Client: The target is a bacterial DUF1801 domain-containing protein: MQEFKADNIDQYIALFSPEVQKRLSEIREMVHEQVPGVEETIKYNMPTFFLQGNLLHFAAYKNHIAMYPAPGGDSALAKEIEPYIKGKSTLQFPLKNDLPYDLIRKIIIALVRDHKSRHQIKNQVS

The starting nanobody, numbered sequentially along its chain, is: QVQLVESGGGLVQAGGSLRLSCAASGSTEDIFGFGWYRQAPGKQRELVAAIIGDEDTYYADSVKGRFTLSRDNAKNTVYLQMNSLKPEDTAVYYCNVMTSNGYWGQGTQVTVSS

Consultant: Every structure and outcome here is a computed prediction, and no binding has been measured.

Client: What happens on changing the binder's threonine 28 to valine, aspartate 54 to lysine and methionine 98 to leucine?

Consultant: Predicted affinity falls sharply. In the starting design, Thr28 hydrogen-bonds through its backbone to target Lys88, Asp54 lies against target Lys86, and Met98 rests on target Tyr44. The mutant has no reliable docking arrangement. Lys54 may repel the target's lysines, but the edits cannot be separated.

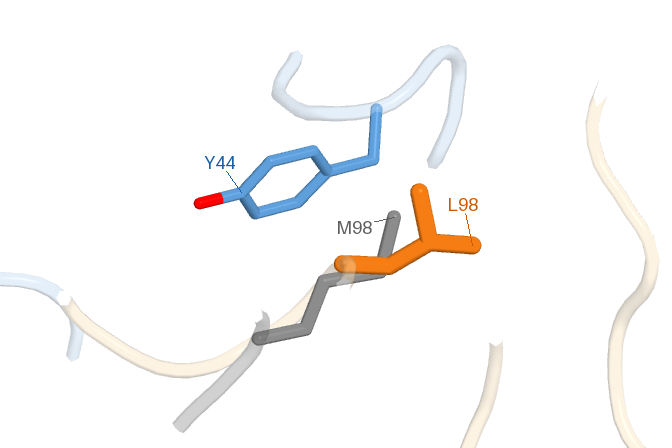
Methionine 98 to leucine beside target Tyr44, with the old side chain gray, the new orange and the target blue. Throughout, dashed lines are the polar contacts of just the one model drawn; the text counts only contacts that most of the models share.

Client: What about aspartate 30 to histidine with tyrosine 58 to aspartate?

Consultant: This comes out behind the starting design in the prediction. His30 in CDR1 finds no lasting partner, while Asp58 in CDR2 meets target Met1. The binder shifts and loses hydrogen bonds to target Lys88 and Gln92, which probably outweighs that new contact.

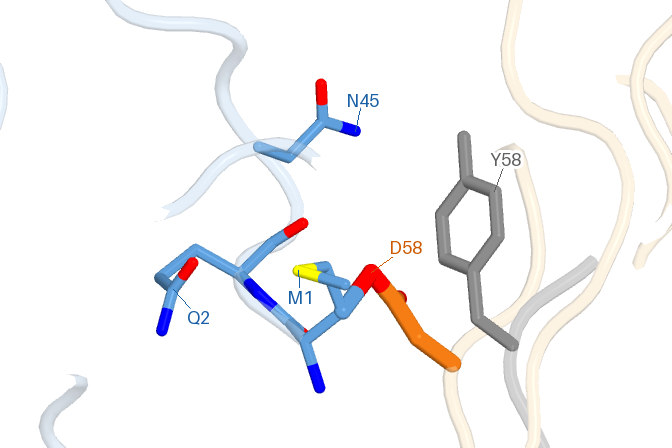
Tyrosine 58 to aspartate, with target Met1, Gln2 and Asn45.

Client: And methionine 98 to leucine with serine 100 to glycine, in CDR3?

Consultant: That mutant is inferior by the score. Leu98 still touches target Tyr44, but Gly100 trades serine's hydrogen bond with target Arg118 for a backbone bond to target Asn54. The binder also moves, drawing its Phe32 off target Pro69 and its Ile52 off target Met46.

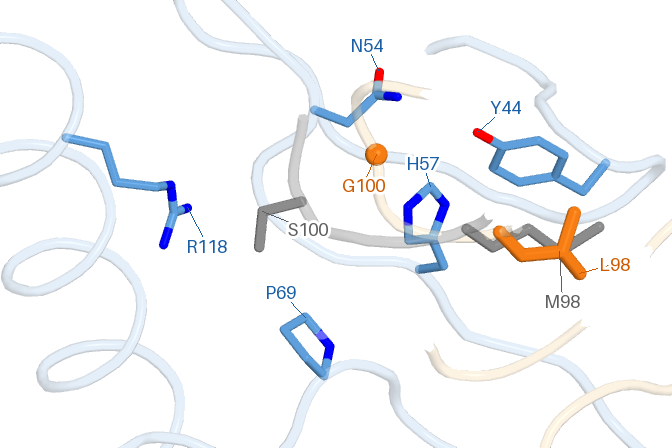
Serine 100 to glycine and methionine 98 to leucine, near target Tyr44, Asn54 and Arg118.

Client: How do glutamate 55 to leucine, tyrosine 58 to asparagine and threonine 99 to tyrosine fare?

Consultant: They come out far behind in the prediction, with no dependable placement on the target. Leucine cannot reproduce the hydrogen bonds from Glu55 to target His64 and Gln92. That may contribute, since the binder's Tyr58 and Thr99 make only glancing contacts to begin with.

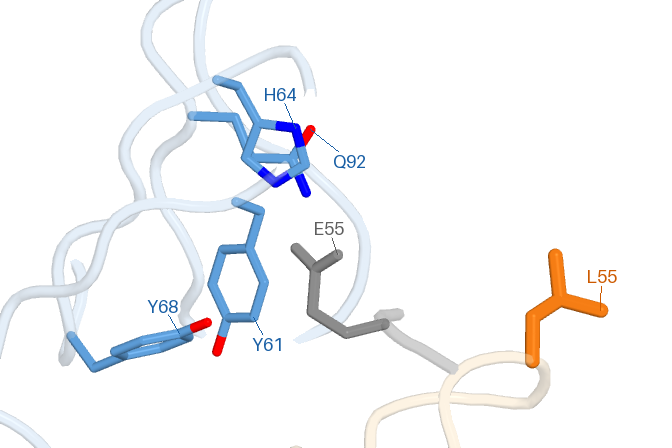
Glutamate 55 to leucine, laid onto the earlier pose, with target Tyr61, His64, Tyr68 and Gln92.

Client: What of tyrosine 58 to arginine with methionine 98 to glutamate?

Consultant: Predicted affinity rises, and this becomes the running best. Where Tyr58 only grazes the target, Arg58 lies along target Tyr44 and Met46, hydrogen-bonding to the Tyr44 backbone and to Tyr61. Glu98 keeps methionine's contact with target Tyr44 and adds a salt bridge to Lys43 and hydrogen bonds to Asn54 and His57, polar neighbors that seem suited to a carboxylate. The binder shifts, bringing its framework Tyr37 onto target Tyr44 while giving up bonds to target Lys88 and Gln92. Neither edit can be credited alone.

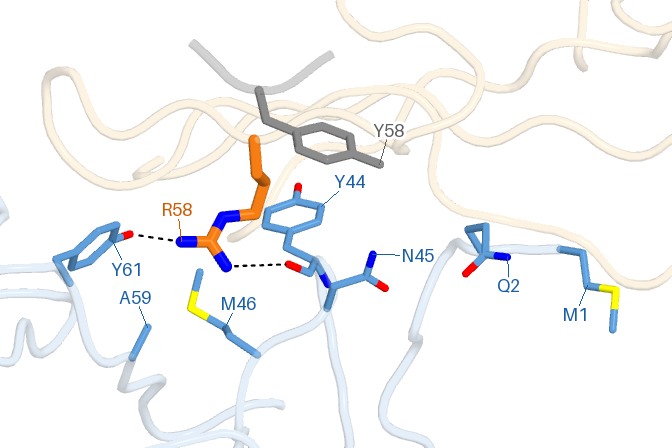
Tyrosine 58 to arginine, with target Tyr44, Asn45, Met46 and Tyr61.

Client: From there, what about glycine 33 to glutamine, glycine 53 to aspartate and arginine 58 to tyrosine?

Consultant: The mutant is far inferior by the score and yields no trustworthy complex. Besides removing Arg58, it puts side chains where the binder's glycines skim target Tyr44 and Tyr68, so crowding is a possible cause.

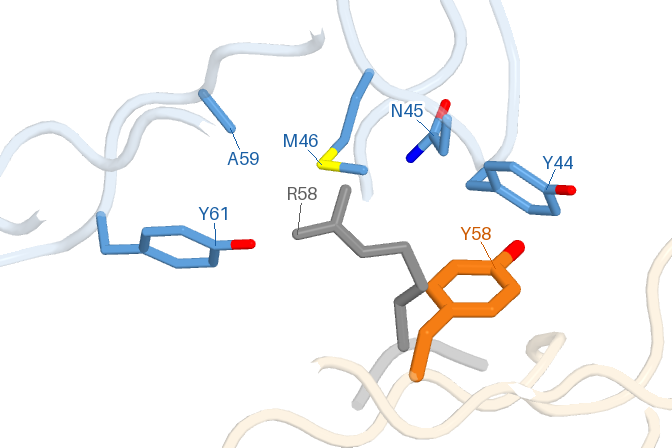
Arginine 58 to tyrosine, with target Tyr44, Met46 and Tyr61.

Client: And glycine 35 to asparagine with alanine 50 to aspartate?

Consultant: Predicted affinity falls steeply. Asn35 gains contact with target Tyr44, but Asp50 loses alanine's contact with it, and the binder's Tyr37 lets go too. A charged group may be a poor substitute for a methyl beside that aromatic ring.

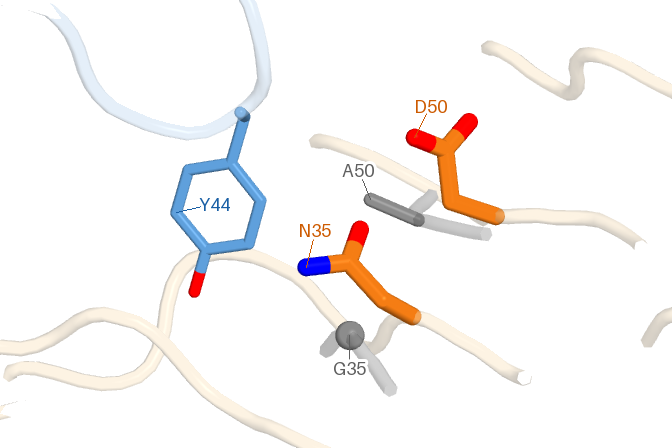
Alanine 50 to aspartate and glycine 35 to asparagine, around target Tyr44.

Client: What do glycine 35 to asparagine, aspartate 54 to serine and threonine 99 to valine do?

Consultant: They leave the mutant far behind in the prediction. In the running best, Asp54 hydrogen-bonds to the backbone of target Lys88, Ser89 and Thr90; the shorter, neutral Ser54 hardly reaches that loop. Asn35 meets target Tyr44 and the Val99 backbone bonds to target Lys43, but the binder shifts and its Tyr37 again disengages.

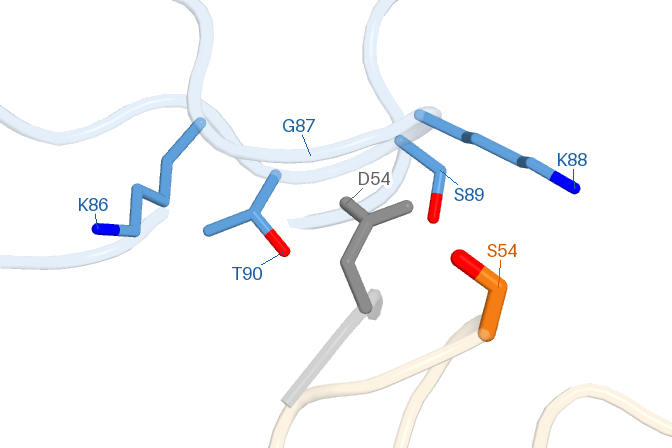
Aspartate 54 to serine, beside the target loop from Lys86 to Thr90.

Client: How about aspartate 30 to phenylalanine, glycine 53 to alanine and asparagine 101 to serine?

Consultant: Predicted affinity is essentially unchanged, so these are not carried forward. Marginal contacts become closer ones: Phe30 with target Tyr68, Pro69 and Ser89, Ala53 with target Tyr68, and Ser101 with target Lys122. Losses elsewhere, including the binder's Phe32 leaving target Pro69, may cancel the gains.

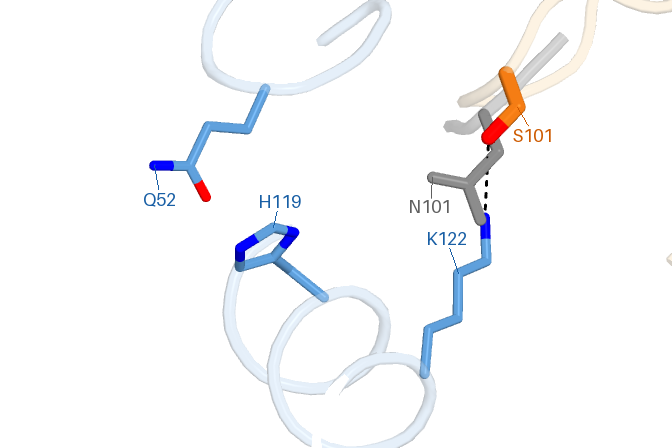
Asparagine 101 to serine, with target Gln52, His119 and Lys122.

Client: And glycine 35 to alanine, aspartate 54 to serine and threonine 99 to aspartate?

Consultant: By the score, this is greatly inferior. Ala35 touches target Tyr44, Asp99 has no stable partner, and Ser54 again forfeits aspartate's hydrogen bonds. Each mutant with a side chain at binder position 35 loses the bond from Tyr37 to the target's Tyr44 backbone, suggesting that space there is tight.

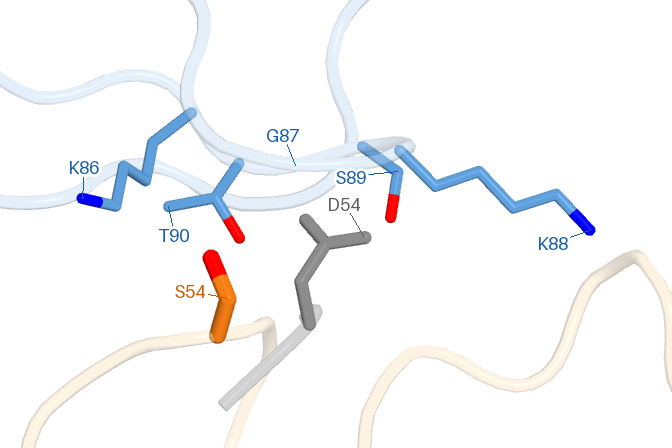
Aspartate 54 to serine, with target Lys86, Gly87, Lys88, Ser89 and Thr90.

Client: What comes of isoleucine 52 to methionine with aspartate 56 to isoleucine?

Consultant: A large fall in predicted affinity. Met52 covers the same target residues as Ile52: Tyr44, Met46, His57 and Tyr68. Ile56, however, loses aspartate's contact with target Tyr61 and its hydrogen bond to Tyr68, and the binder's Tyr37 detaches. These target tyrosines may need a polar partner as well as hydrophobic cover.

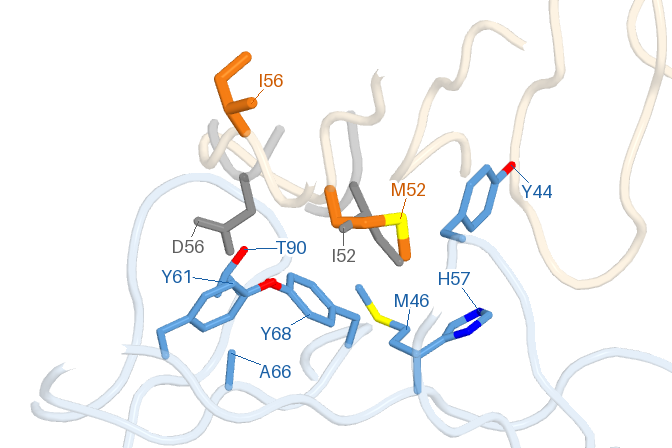
Isoleucine 52 to methionine and aspartate 56 to isoleucine, with target Tyr44, Met46, His57, Tyr61 and Tyr68.

Client: What about arginine 58 to tyrosine, valine 97 to tryptophan and glutamate 98 to leucine?

Consultant: The prediction puts this far behind, without a credible docked position. Leucine cannot replace the polar bonds from Glu98 to target Lys43, Asn54 and His57. Losing Arg58 or adding tryptophan's bulk near target Tyr44 could also matter.

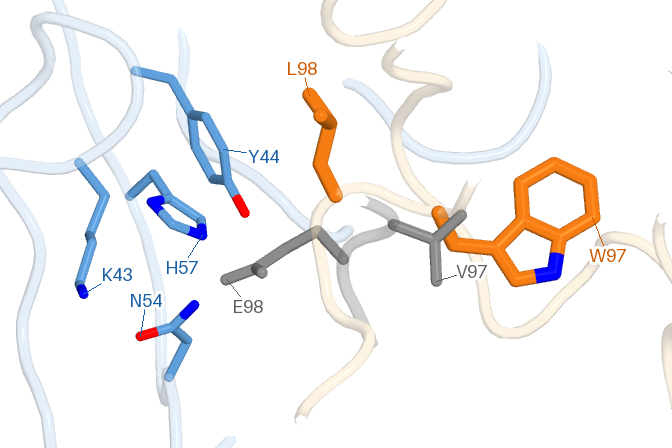
Glutamate 98 to leucine and valine 97 to tryptophan, with target Lys43, Tyr44, Asn54 and His57.

Client: And glycine 53 to leucine with glutamate 98 to glutamine?

Consultant: Predicted affinity falls a long way, and the binder's placement is uncertain. Glutamine keeps glutamate's shape but lacks the charge for a salt bridge to target Lys43. Leu53 might also crowd target Tyr68 and Thr90, so charge is not established as the cause.

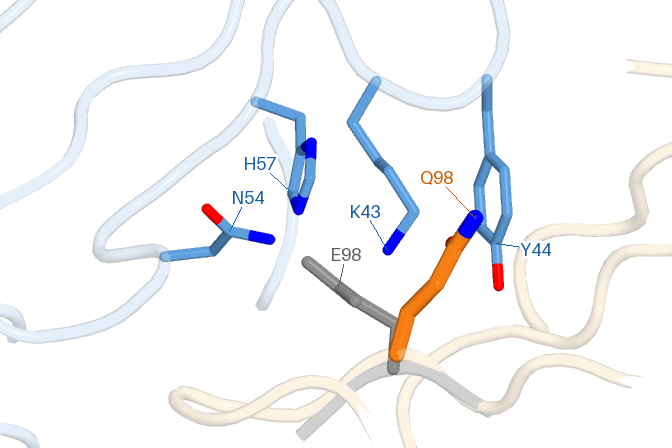
Glutamate 98 to glutamine, laid onto the earlier pose, with target Lys43, Tyr44, Asn54 and His57.

Client: How do phenylalanine 32 to leucine, phenylalanine 34 to tyrosine and glutamate 55 to aspartate compare?

Consultant: They come out ahead in the prediction and join the running best. Leu32 keeps target Tyr68 and Pro69 but leaves His57, Tyr34 still only brushes target Tyr44, and Asp55 loses glutamate's salt bridge to target Lys86. Those contacts do not explain the gain. New backbone hydrogen bonds from the binder's Gly35 and Asn96 to target Tyr44 hint at an indirect effect.

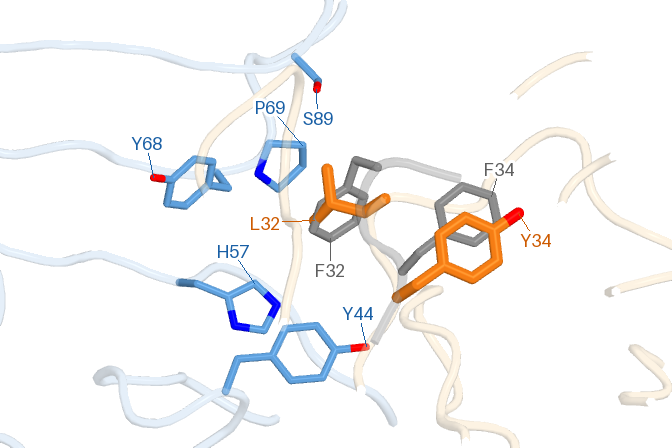
Phenylalanine 32 to leucine and phenylalanine 34 to tyrosine, with target Tyr44, His57, Tyr68 and Pro69.

Client: What of asparagine 101 to aspartate with glycine 102 to aspartate?

Consultant: This mutant is superior by the score and becomes the running best. The old residues scarcely engage the target, whereas Asp101 forms a salt bridge with target Lys122, and Asp102 pairs with target Lys43 and hydrogen-bonds to target Asn54. Matching these lysines with acids appears to outweigh the loss of some backbone bonds, including those just gained.

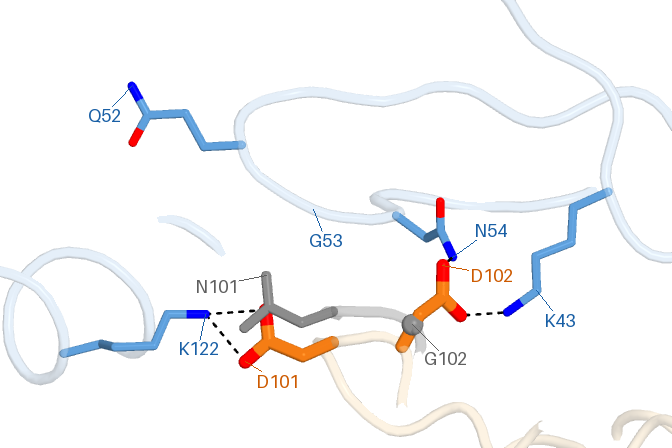
Glycine 102 to aspartate and asparagine 101 to aspartate, with target Lys43, Asn54 and Lys122.

Client: And arginine 58 to tyrosine with aspartate 101 to asparagine?

Consultant: It comes out about level in the prediction, so the running best stands. Tyr58 rests on target Asn45 without arginine's hydrogen bonds, Asn101 loses the bridge to target Lys122, and the binder's Tyr37 leaves target Tyr44. These contacts look dispensable here, which suggests that Glu98 and Asp102 matter more in the earlier paired gains.

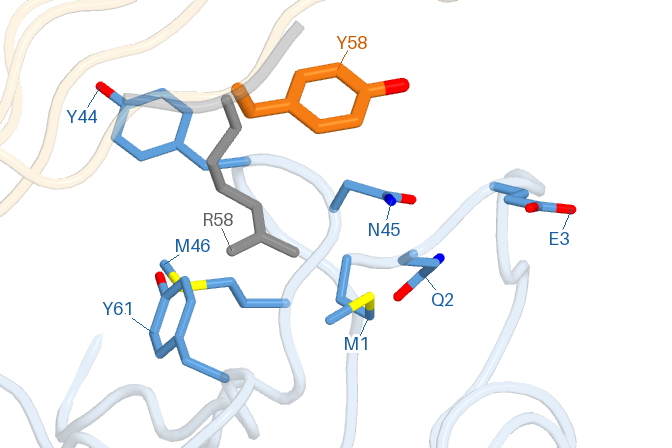
Arginine 58 to tyrosine, with target Tyr44, Asn45, Met46 and Tyr61.

Client: What about glycine 53 to proline, aspartate 54 to glutamate and serine 100 to aspartate?

Consultant: Predicted affinity falls. Pro53 leans on target Tyr68 and Asp100 gains a salt bridge to target Arg118, but Glu54 lies against target Lys86 without aspartate's hydrogen bonds to the loop. The charge at 54 is preserved, so extra length, or a backbone constrained by proline, may spoil the fit.

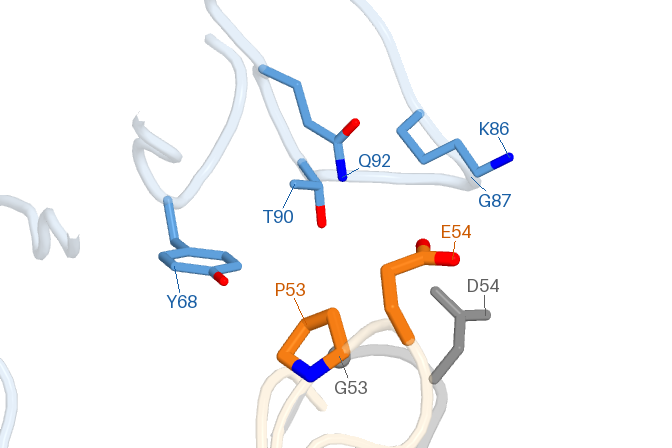
Aspartate 54 to glutamate and glycine 53 to proline, with the old binder laid onto the new pose, near target Tyr68, Lys86 and Thr90.

Client: Which design is best overall?

Consultant: The one carrying Leu32, Tyr34, Asp55, Arg58, Glu98, Asp101 and Asp102, which is far ahead of the start in the prediction and has a confidently modelled interface: QVQLVESGGGLVQAGGSLRLSCAASGSTEDILGYGWYRQAPGKQRELVAAIIGDDDTRYADSVKGRFTLSRDNAKNTVYLQMNSLKPEDTAVYYCNVETSDDYWGQGTQVTVSS

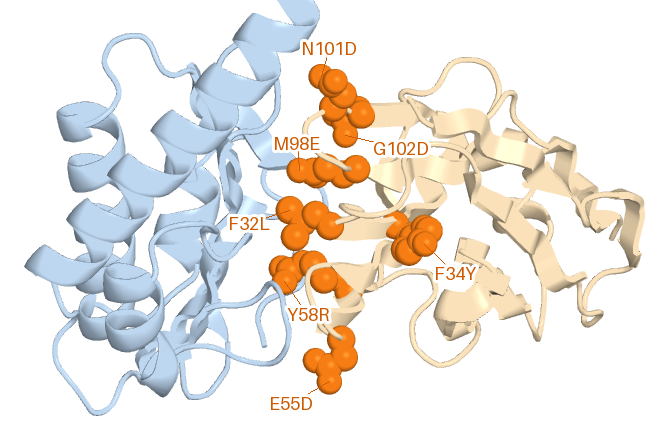
The whole final complex, with the target pale blue, the binder pale orange and side chains that differ from the start as orange spheres.

Client: So what does this target want from a binder?

Consultant: The predictions favor a snug fit around its tyrosines, bordered by well-placed acids. The binder's Tyr37, Leu47, Ala50 and Ile52 surround target Tyr44, while its hydrophobic Leu32 and Ile52 cover target Tyr68, to which its Asp56 hydrogen-bonds. Acids at binder positions 98 and 102 suit target Lys43 and Asn54, and a short carboxylate at binder position 54 suits the target backbone from Lys88 to Thr90. The binder's Arg58 and Asp101 add polar contacts but can be reverted together at little predicted cost.

The predictions argue against neutralizing binder positions 54, 56 or 98, lengthening Asp54, charging position 50, adding a side chain at 35, or going beyond alanine at 53. Each caution is an inference, because every mutant combines several edits.